# Antibody Fv design against a Sulfolobaceae DUF5622 domain-containing protein

Target: MLKHGKYIYVDLGNKYLKVRVLKSRDENSPDRYVLTRFVTKYRPRNVEIVKLDNLPIEVRDKITNYFL

Starting Fv, numbered sequentially along each chain: VH: EVQLQQSGPELVKPGASVKMSCKASGYTSDKYWINWVKQSHGKSLEWIGRIHMDYEVIFYNQKFKGKATLTVDKSSRTAHMELRSLTSADSALYFCVRELRRYYNYDAYWGQGTTVTVSS VL: DILLTQSPAILSVSPGERVSFSCRASQSISKYLHWYQQRTNGSPRLVIKYASTLESGIPSRFSGSGSGTDFTLSINSVESEDIADYYCQQTFQTSYTFGGGTKLEIK

Here is the predicted structure of the unmutated complex.
């Protein structure tokens, strides 16, 4: 499973959420994204960072519900 | 029962700063957002930003970056907004709003508002 | 930012009439639109959430419809307690916006 995905960070404004992307899943599926519990205020280096608003709305809601 | 109590009215001079508070009470989790909204005399509503009570993630309206600073004190479940470099344009009613957001449901509870009056 | 345009600015109707409030978004916001009521000297309260879902405790005469860019709030038989300002809000983007509001008056 880990060999079929990679980690990215989602830009939450003042913090960054580490997320695993499962390459075998549909590009627009929220199931493509597995949330970790790692949140940092430090901008990560040498890793893909995506804006929350550039993610599909279902993925944005998944991230929002994680913080709920 | 969820309650939002905002701090009292502020009369301040131009150039000063003000820090207002919004205290949540009742049997609620800390897994919610506090939004701040400005209401001007023309009754227009402007969203200033929101901060998560637990994770302290912050989103600002770009217009208010540098003007407003959002913070929380998790132990007292109190959110704060500081407005700096006040001008007469900042005279308004400021609401805090407790937001719960889910895929299939949305809740928003508004405080009573804090009046800020900037006068010379 | 997503612009929400509410029209008209003022609705003036007789008691018992049906009234409709319009909110148009500058781009698609799916169903991520909410409606608020603000009575004079009061705080806004949620009336309709996610375009069409009635908030608990709001009278069934209120309804909402639309998706994408065009949204409508309706009151099927206006009562005097409905005199208020009505605002739409989008929560589609991380930066929220409100419409300019529509004032409801009773003739």
């Amino acid at each position: 499973m880990l060999k079929h995905g990679k980690y990215i960070y989602v830009d939450l404004g003042n913090k960054y959420l580490k997320v695993r992307v499962l390459k075998s899943r549909d590009e627009n599926s929220p199931d493509r994204y597995v949330l970790t519990r790692f949140v940092t205020k430090y901008r990560p280096r040498n890793v893909e960072i995506v804006k929350l608003d550039n993610l599909p709305i279902e993925v944005r809601d998944k991230i929002t519900n994680y913080f709920l | 029962e969820v309650q939002l109590q905002q701090s009292g009215p502020e009369l301040v001079k131009p150039g000063a700063s003000v820090k207002m508070s919004c205290k949540a009470s009742g049997y609620t989790s800390d897994k919610y957002w506090i939004n701040w909204v400005k209401q001007s005399h023309g009754k227009s509503l402007e969203w200033i930003g929101r901060i998560h009570m637990d994770y302290e993630v912050i989103f600002y309206n770009q217009k208010f970056k540098g003007k407003a600073t959002l913070t929380v004190d998790k132990s007292s479940r109190t959110a704060h907004m500081e407005l700096r470099s006040l001008t007469s344009a900042d005279s308004a009613l400021y609401f805090c709003v407790r937001e719960l957001r889910r895929y299939y449901n949305y809740d928003a509870y508004w405080g009573q508002g804090t009046t800020v009056t900037v006068s010379s | 930012d997503i612009l929400l345009t509410q029209s008209p600015a003022i609705l003036s109707v007789s008691p018992g009439e049906r009234v409709s409030f319009s909110c148009r978004a500058s781009q698609s916001i799916s169903k991520y639109l909410h409606w608020y009521q603000q009575r004079t000297n009061g705080s806004p309260r949620l009336v309709i959430k996610y375009a069409s879902t009635l908030e608990s405790g709001i009278p069934s005469r209120f309804s909402g419809s639309g998706s994408g860019t065009d949204f409508t709030l309706s009151i099927n038989s206006v009562e005097s307690e409905d005199i208020a300002d009505y605002y739409c809000q989008q929560t589609f983007q991380t930066s929220y916006t409100f419409g300019g509001g529509t004032k409801l008056e009773i003739k």

All structures and binding effects here are computer predictions, not measurements.

## Round 1: heavy-chain Val57 to Tyr, Phe59 to Tyr and Tyr103 to Phe

Compared with the starting design, this variant shows a large predicted loss of affinity, and the model cannot place it reliably. In CDR-H2, Val57 originally packs against target Leu12 and Lys15, and Phe59 against target Leu12 and Leu52. Two larger, more polar side chains may crowd this patch. Tyr103 only grazes target Asn65, making its replacement a less likely cause.

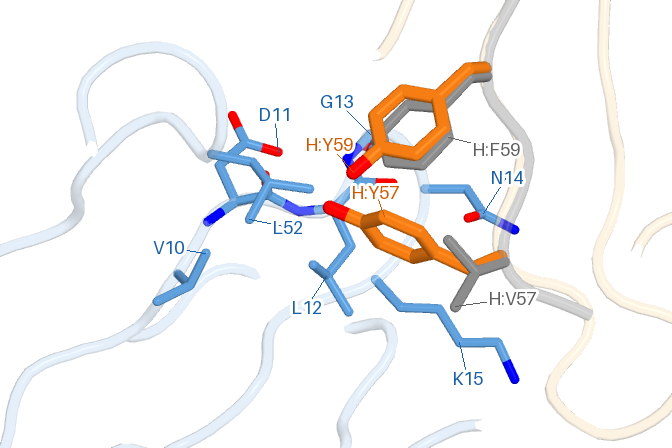
Heavy-chain Val57 to Tyr and Phe59 to Tyr overlaid on the earlier pose near target Leu12, Lys15 and Leu52, with old side chains gray, new ones orange and target residues blue. Each close-up shows one of several predicted models, with close polar atoms joined by dashes; the text follows the consensus of the predictions, so the two can differ.

## Round 2: heavy-chain Tyr55 to Leu and Arg101 to Gly

In a word, the prediction is better, and this pair becomes the running best. Leu55 keeps the backbone hydrogen bond to target Lys15 but loses packing on Phe67. Gly101, in CDR-H3, gives up a salt bridge to target Asp61 and packing on Thr64. Heavy-chain His52 picks up target Leu68, but these contacts, mostly losses, do not explain the gain.

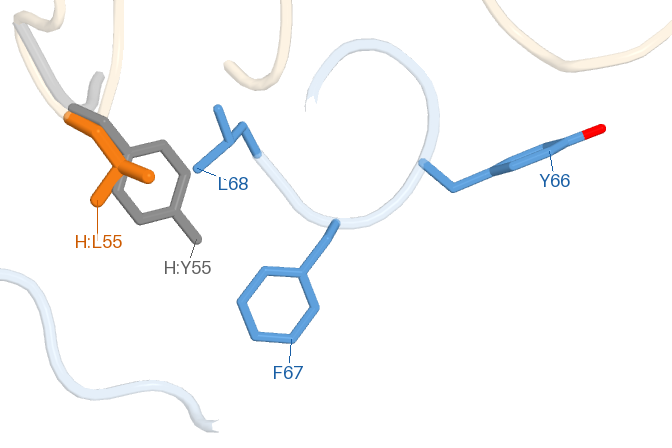
Heavy-chain Tyr55 to Leu beside target Tyr66, Phe67 and Leu68.

## Round 3: heavy-chain Leu55 to Ile and Glu56 to Asn

These replacements appear detrimental to predicted binding and are dropped. Both positions keep their backbone hydrogen bonds, to target Lys15 and Asn14 respectively, and Ile55 adds packing on Phe67. Removing a negative charge near target Lys15 might matter, but the contacts show no clear cause.

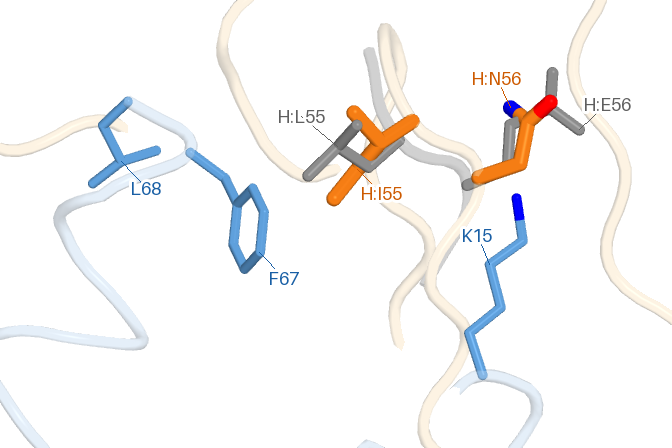
Heavy-chain Leu55 to Ile and Glu56 to Asn near target Lys15, Phe67 and Leu68.

## Round 4: heavy-chain Gly101 to Arg and light-chain Gln93 to Leu

This variant's modelled engagement with the target likely remains steady, so the running best stands. Arg101 restores the salt bridge to target Asp61 and packing on Thr64, while Leu93 rests against target Asp53 as glutamine does. The salt bridge may only repay the cost of stripping water from its charges.

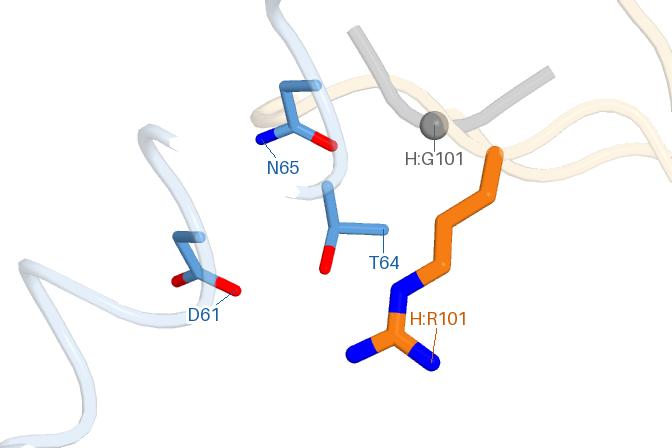
Heavy-chain Gly101 to Arg with target Asp61, Thr64 and Asn65.

## Round 5: heavy-chain Lys31 to Arg, Val57 to Ile and Tyr103 to Val

The model says this trio strengthens the interface, making it the running best. In CDR-H1, Arg31 keeps lysine's packing on target Leu68 and adds hydrogen bonds to the backbone of Asn65 and Leu68, a job suited to its guanidinium group. Ile57 retains valine's contacts. Where Tyr103 only brushes target Asp61, Val103 packs on Asp61 and Asn65, and its backbone hydrogen-bonds to Asn65. The gain cannot be assigned to any one replacement.

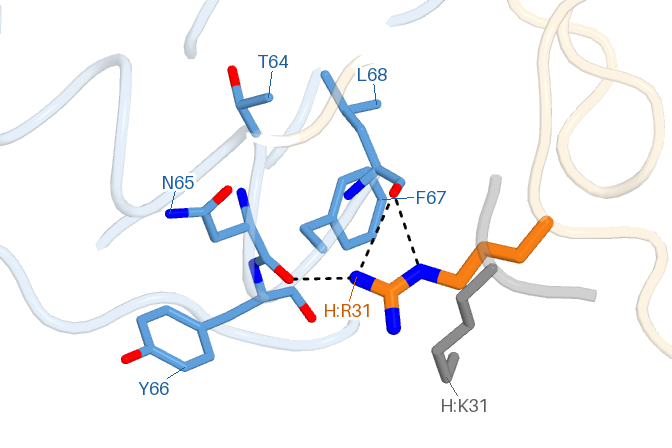
Heavy-chain Lys31 to Arg beside target Thr64 through Leu68.

## Round 6: heavy-chain Trp33 to Phe and light-chain Gln93 to Leu

Against the running best, this binder shows essentially no change in predicted affinity and is not kept. The smaller ring at 33 loses target Leu68, as do heavy-chain His52 and Leu55. New contacts with target Phe67 from heavy-chain Arg31, His52 and Ile57 may compensate. Leu93 again packs on target Asp53.

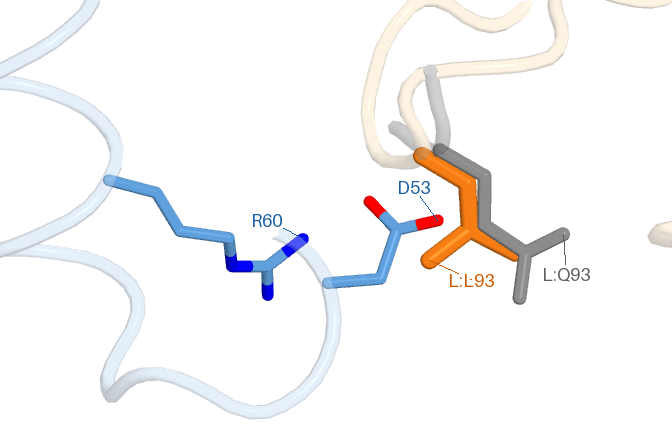
Light-chain Gln93 to Leu near target Asp53 and Arg60.

## Round 7: heavy-chain Glu56 to His and light-chain Tyr32 to Pro

The forecast for this pair is far worse, and it is discarded. His56 keeps the backbone hydrogen bond to target Asn14. Pro32, in CDR-L1, loses both tyrosine's packing on target Ile57 and its hydrogen bond to Asp61. That is the likelier cause, although the negative charge at heavy-chain 56 also disappears.

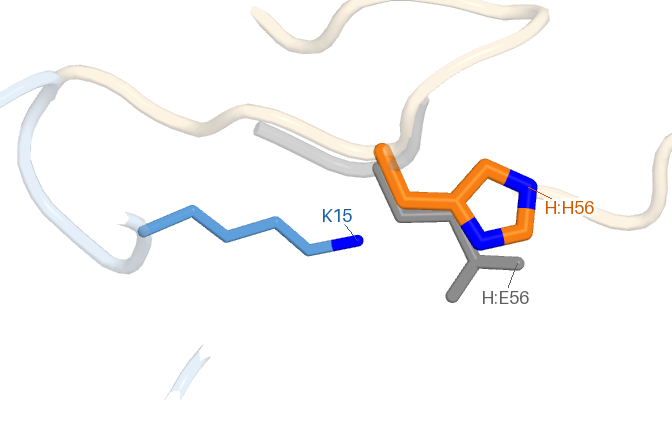
Heavy-chain Glu56 to His beside target Lys15.

## Round 8: heavy-chain Arg31 to Tyr and His52 to Met

These replacements appear highly detrimental to computed binding, and neither is kept. Tyr31 still packs on target Leu68 but lacks arginine's hydrogen bonds to the target backbone. Met52 touches target Phe67 instead of Leu68. Together they may leave the target's C-terminal backbone short of polar partners.

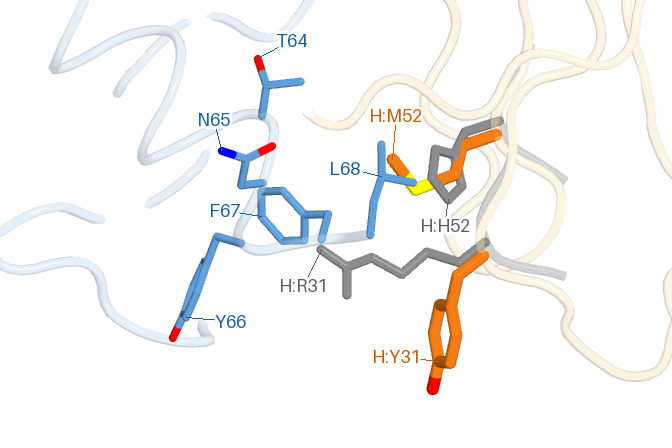
Heavy-chain Arg31 to Tyr and His52 to Met beside target Thr64 through Leu68.

## Round 9: heavy-chain Gly101 to Gln and Val103 to Tyr

Predicted engagement likely holds level, leaving the running best in place. Gln101 packs on target Thr64, which glycine only skims. Tyr103 keeps valine's contacts, including the backbone hydrogen bond to target Asn65, and also reaches Tyr66. Both positions seem to have room for larger side chains without rewarding them.

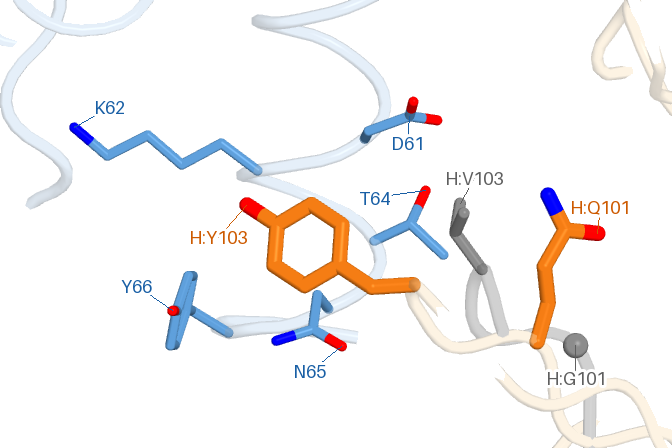
Heavy-chain Gly101 to Gln and Val103 to Tyr near target Asp61, Thr64, Asn65 and Tyr66.

## Round 10: heavy-chain Ile58 to Leu and light-chain Gln93 to Arg

The model says this pair leaves the interface about as strong, so it is not adopted. Leu58 preserves the packing and backbone hydrogen bond with target Asn14. Arg93 adds a hydrogen bond to the backbone of target Asp53 but sits near positively charged Arg60, and the effects may cancel.

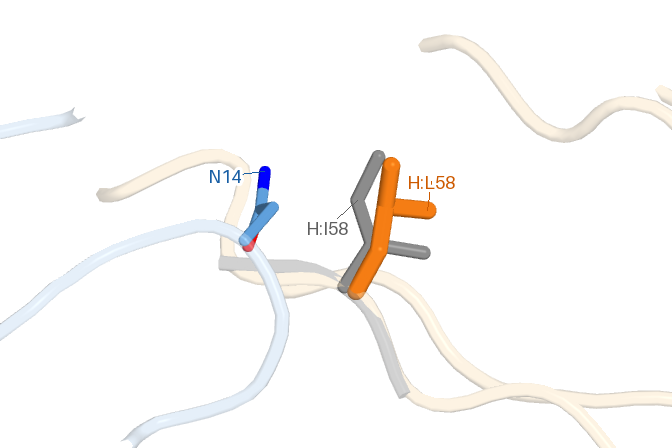
Heavy-chain Ile58 to Leu beside target Asn14.

## Round 11: heavy-chain Phe59 to Tyr and Val103 to Ile, light-chain Thr94 to Tyr

Relative to the running best, this binder shows a large predicted loss of affinity, has no reliable pose and is dropped. Thr94, in CDR-L3, packs on target Leu52 and Asp53 and hydrogen-bonds to Asp53, a fit that a bulky ring may spoil. Tyr59, also present in round 1, may put a hydroxyl awkwardly near target Leu12. Ile103 is the mildest change chemically.

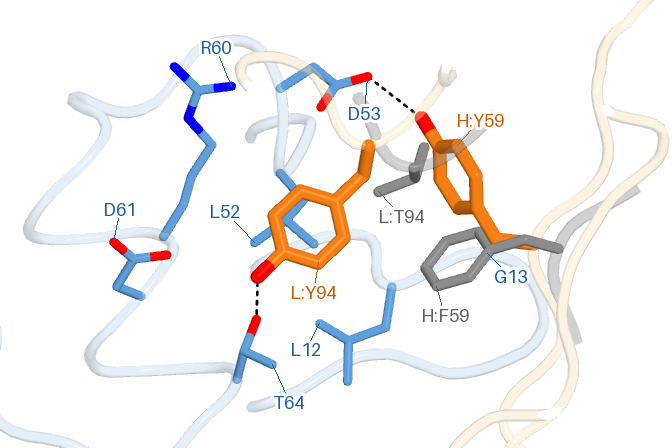
Light-chain Thr94 to Tyr and heavy-chain Phe59 to Tyr near target Leu12, Gly13, Leu52 and Asp53.

## Round 12: heavy-chain Trp33 to Phe and Leu55 to Tyr

The predicted verdict is better, and the pair enters the running best. Phe33 keeps target Leu68 this time, while Tyr55 packs on Phe67 and releases Leu68. Heavy-chain His52 gains a hydrogen bond to the backbone of target Phe67, and Ile57 gains packing on that residue, though Arg31 loses its bonds to target Asn65 and Leu68. Since Phe33 brings no gain in round 6, the benefit may depend on pairing it with Tyr55.

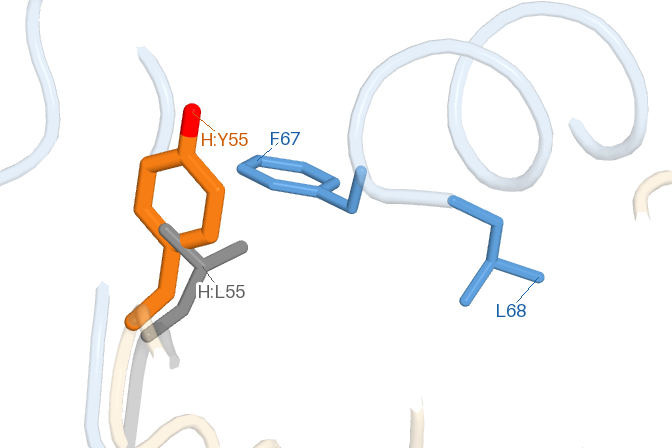
Heavy-chain Leu55 to Tyr beside target Phe67 and Leu68.

## Round 13: heavy-chain Tyr32 to Ser and Arg102 to Asn, light-chain Thr94 to Glu

This trio appears very harmful to predicted binding and is set aside. Glu94 loses threonine's side-chain hydrogen bond to target Asp53 and packing on Leu52, and brings a negative charge next to Asp53, where repulsion is plausible. Asn102 keeps target Asn65 but loses Leu68. Heavy-chain 32 hardly touches the target either way.

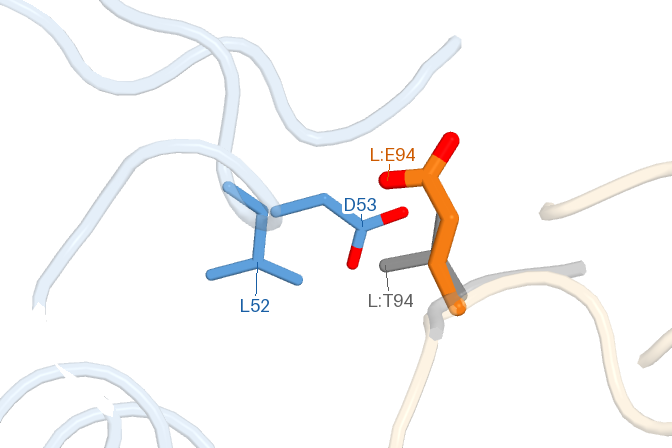
Light-chain Thr94 to Glu beside target Leu52 and Asp53.

## Round 14: heavy-chain Ile57 to Lys and Arg102 to Leu

Modelled engagement likely fades sharply, with no dependable pose, so the running best is unchanged. Ile57 sits against target Leu12, Lys15 and Phe67, where lysine would bring a charge into a largely nonpolar spot beside another lysine. Replacing Arg102, which packs on target Asn65 and Leu68, may also contribute.

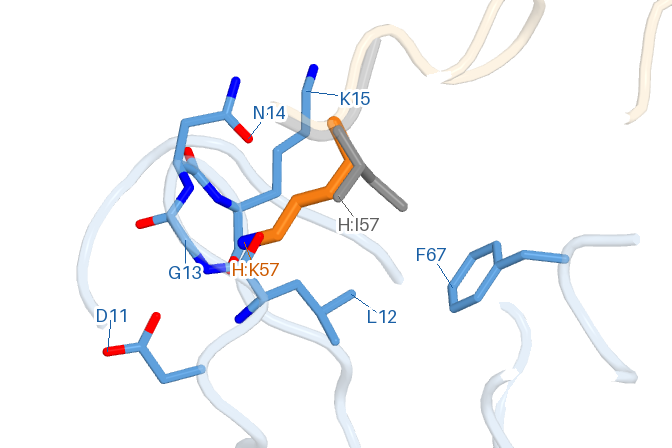
Heavy-chain Ile57 to Lys overlaid on the earlier pose near target Leu12, Lys15 and Phe67.

## Round 15: heavy-chain Phe59 to Leu, light-chain Tyr32 to Lys and Phe92 to Met

The model says these replacements weaken the interface, and none carries forward. Leu59 barely reaches target Leu12 and Gly13. Met92 keeps target Ile57 and the backbone hydrogen bond to Arg60, but no longer packs on Arg60. Lys32 forms a salt bridge with target Asp61, which apparently cannot offset the lost aromatic packing.

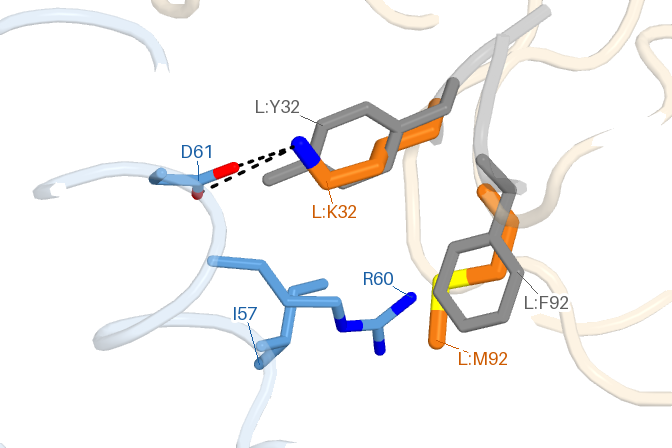
Light-chain Phe92 to Met and Tyr32 to Lys with target Ile57, Arg60 and Asp61.

## Round 16: heavy-chain Phe33 to Gly and Gly101 to Leu

Compared with the running best, predicted affinity is about unchanged, and the pair is not kept. Gly33 loses target Leu68, while Leu101 gains Thr64. Heavy-chain Arg31 recovers its hydrogen bonds to the backbone of target Asn65 and Leu68, perhaps balancing lost contacts with Phe67.

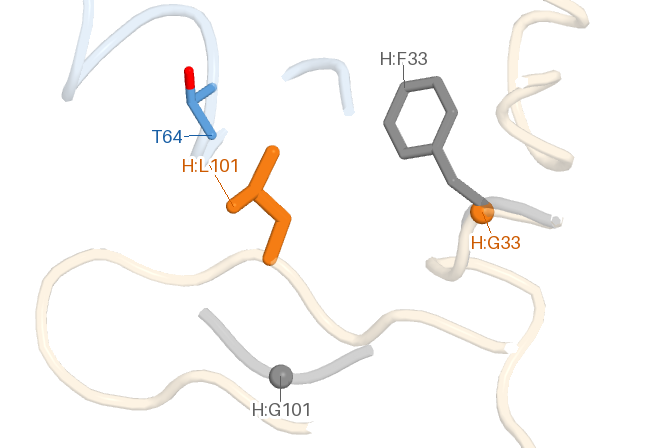
Heavy-chain Gly101 to Leu and Phe33 to Gly near target Thr64, with the old binder overlaid on the new pose.

## Round 17: heavy-chain Tyr104 to Leu and light-chain Tyr32 to Trp

In a word, the prediction is neutral, so the running best stays. Leu104 loses only a glancing contact with target Asp61. Trp32 keeps the packing on target Ile57 and Asp61 without tyrosine's hydrogen bond. Heavy-chain Arg102 now forms a salt bridge with target Asp61, possibly compensating.

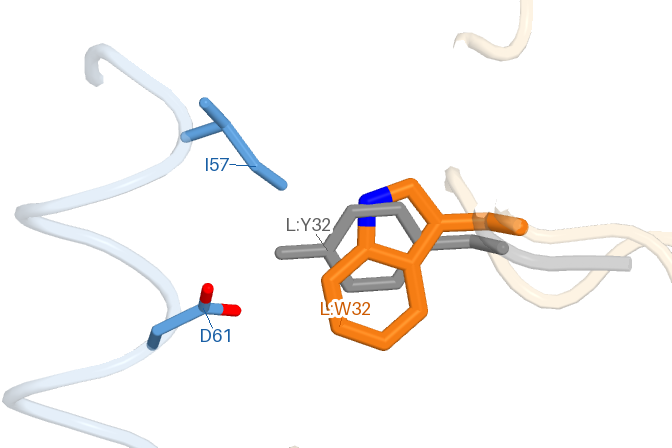
Light-chain Tyr32 to Trp against target Ile57 and Asp61.

## The final design

The overall best comes from round 12, with a confidently modelled interface and far better predicted binding than the start. It carries heavy-chain Lys31 to Arg, Trp33 to Phe, Val57 to Ile, Arg101 to Gly and Tyr103 to Val. Heavy-chain 55 is back to tyrosine.

Final Fv: VH: EVQLQQSGPELVKPGASVKMSCKASGYTSDRYFINWVKQSHGKSLEWIGRIHMDYEIIFYNQKFKGKATLTVDKSSRTAHMELRSLTSADSALYFCVRELGRVYNYDAYWGQGTTVTVSS VL: DILLTQSPAILSVSPGERVSFSCRASQSISKYLHWYQQRTNGSPRLVIKYASTLESGIPSRFSGSGSGTDFTLSINSVESEDIADYYCQQTFQTSYTFGGGTKLEIK

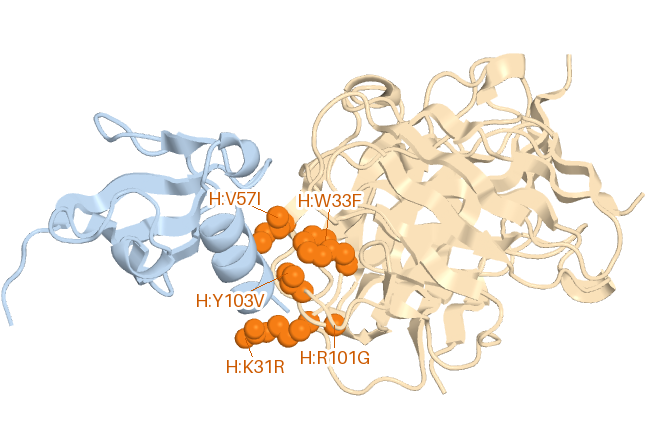
The final complex, with the target pale blue, the binder pale orange and side chains that differ from the start as orange spheres.

## What this target wants from a binder

Replacements come in groups, so each preference is an inference. At the target's Leu12 to Lys15 loop, the predictions favor a branched hydrophobic residue at heavy-chain 57 and phenylalanine at 59, alongside backbone hydrogen bonds from 55, 56 and 58. Both variants replacing heavy-chain Glu56 fare worse.

At the target's C-terminal Asn65 to Leu68, they favor heavy-chain Arg31 and His52 as hydrogen-bond partners for the backbone, with Phe33, Tyr55 and Arg102 providing packing. Heavy-chain 103 bonds to target Asn65 through its backbone and accepts valine or tyrosine.

Along the target's helical Leu52 to Asp61 stretch, they favor aromatic rings at light-chain 32 and 92 and a small hydroxyl-bearing side chain at 94. Heavy-chain 101 and light-chain 93 are tolerant, and salt bridges to target Asp61 bring no evident gain.

The predictions argue against tyrosine or lysine at heavy-chain 57, tyrosine or leucine at heavy-chain 59, proline at light-chain 32, and bulk or negative charge at light-chain 94.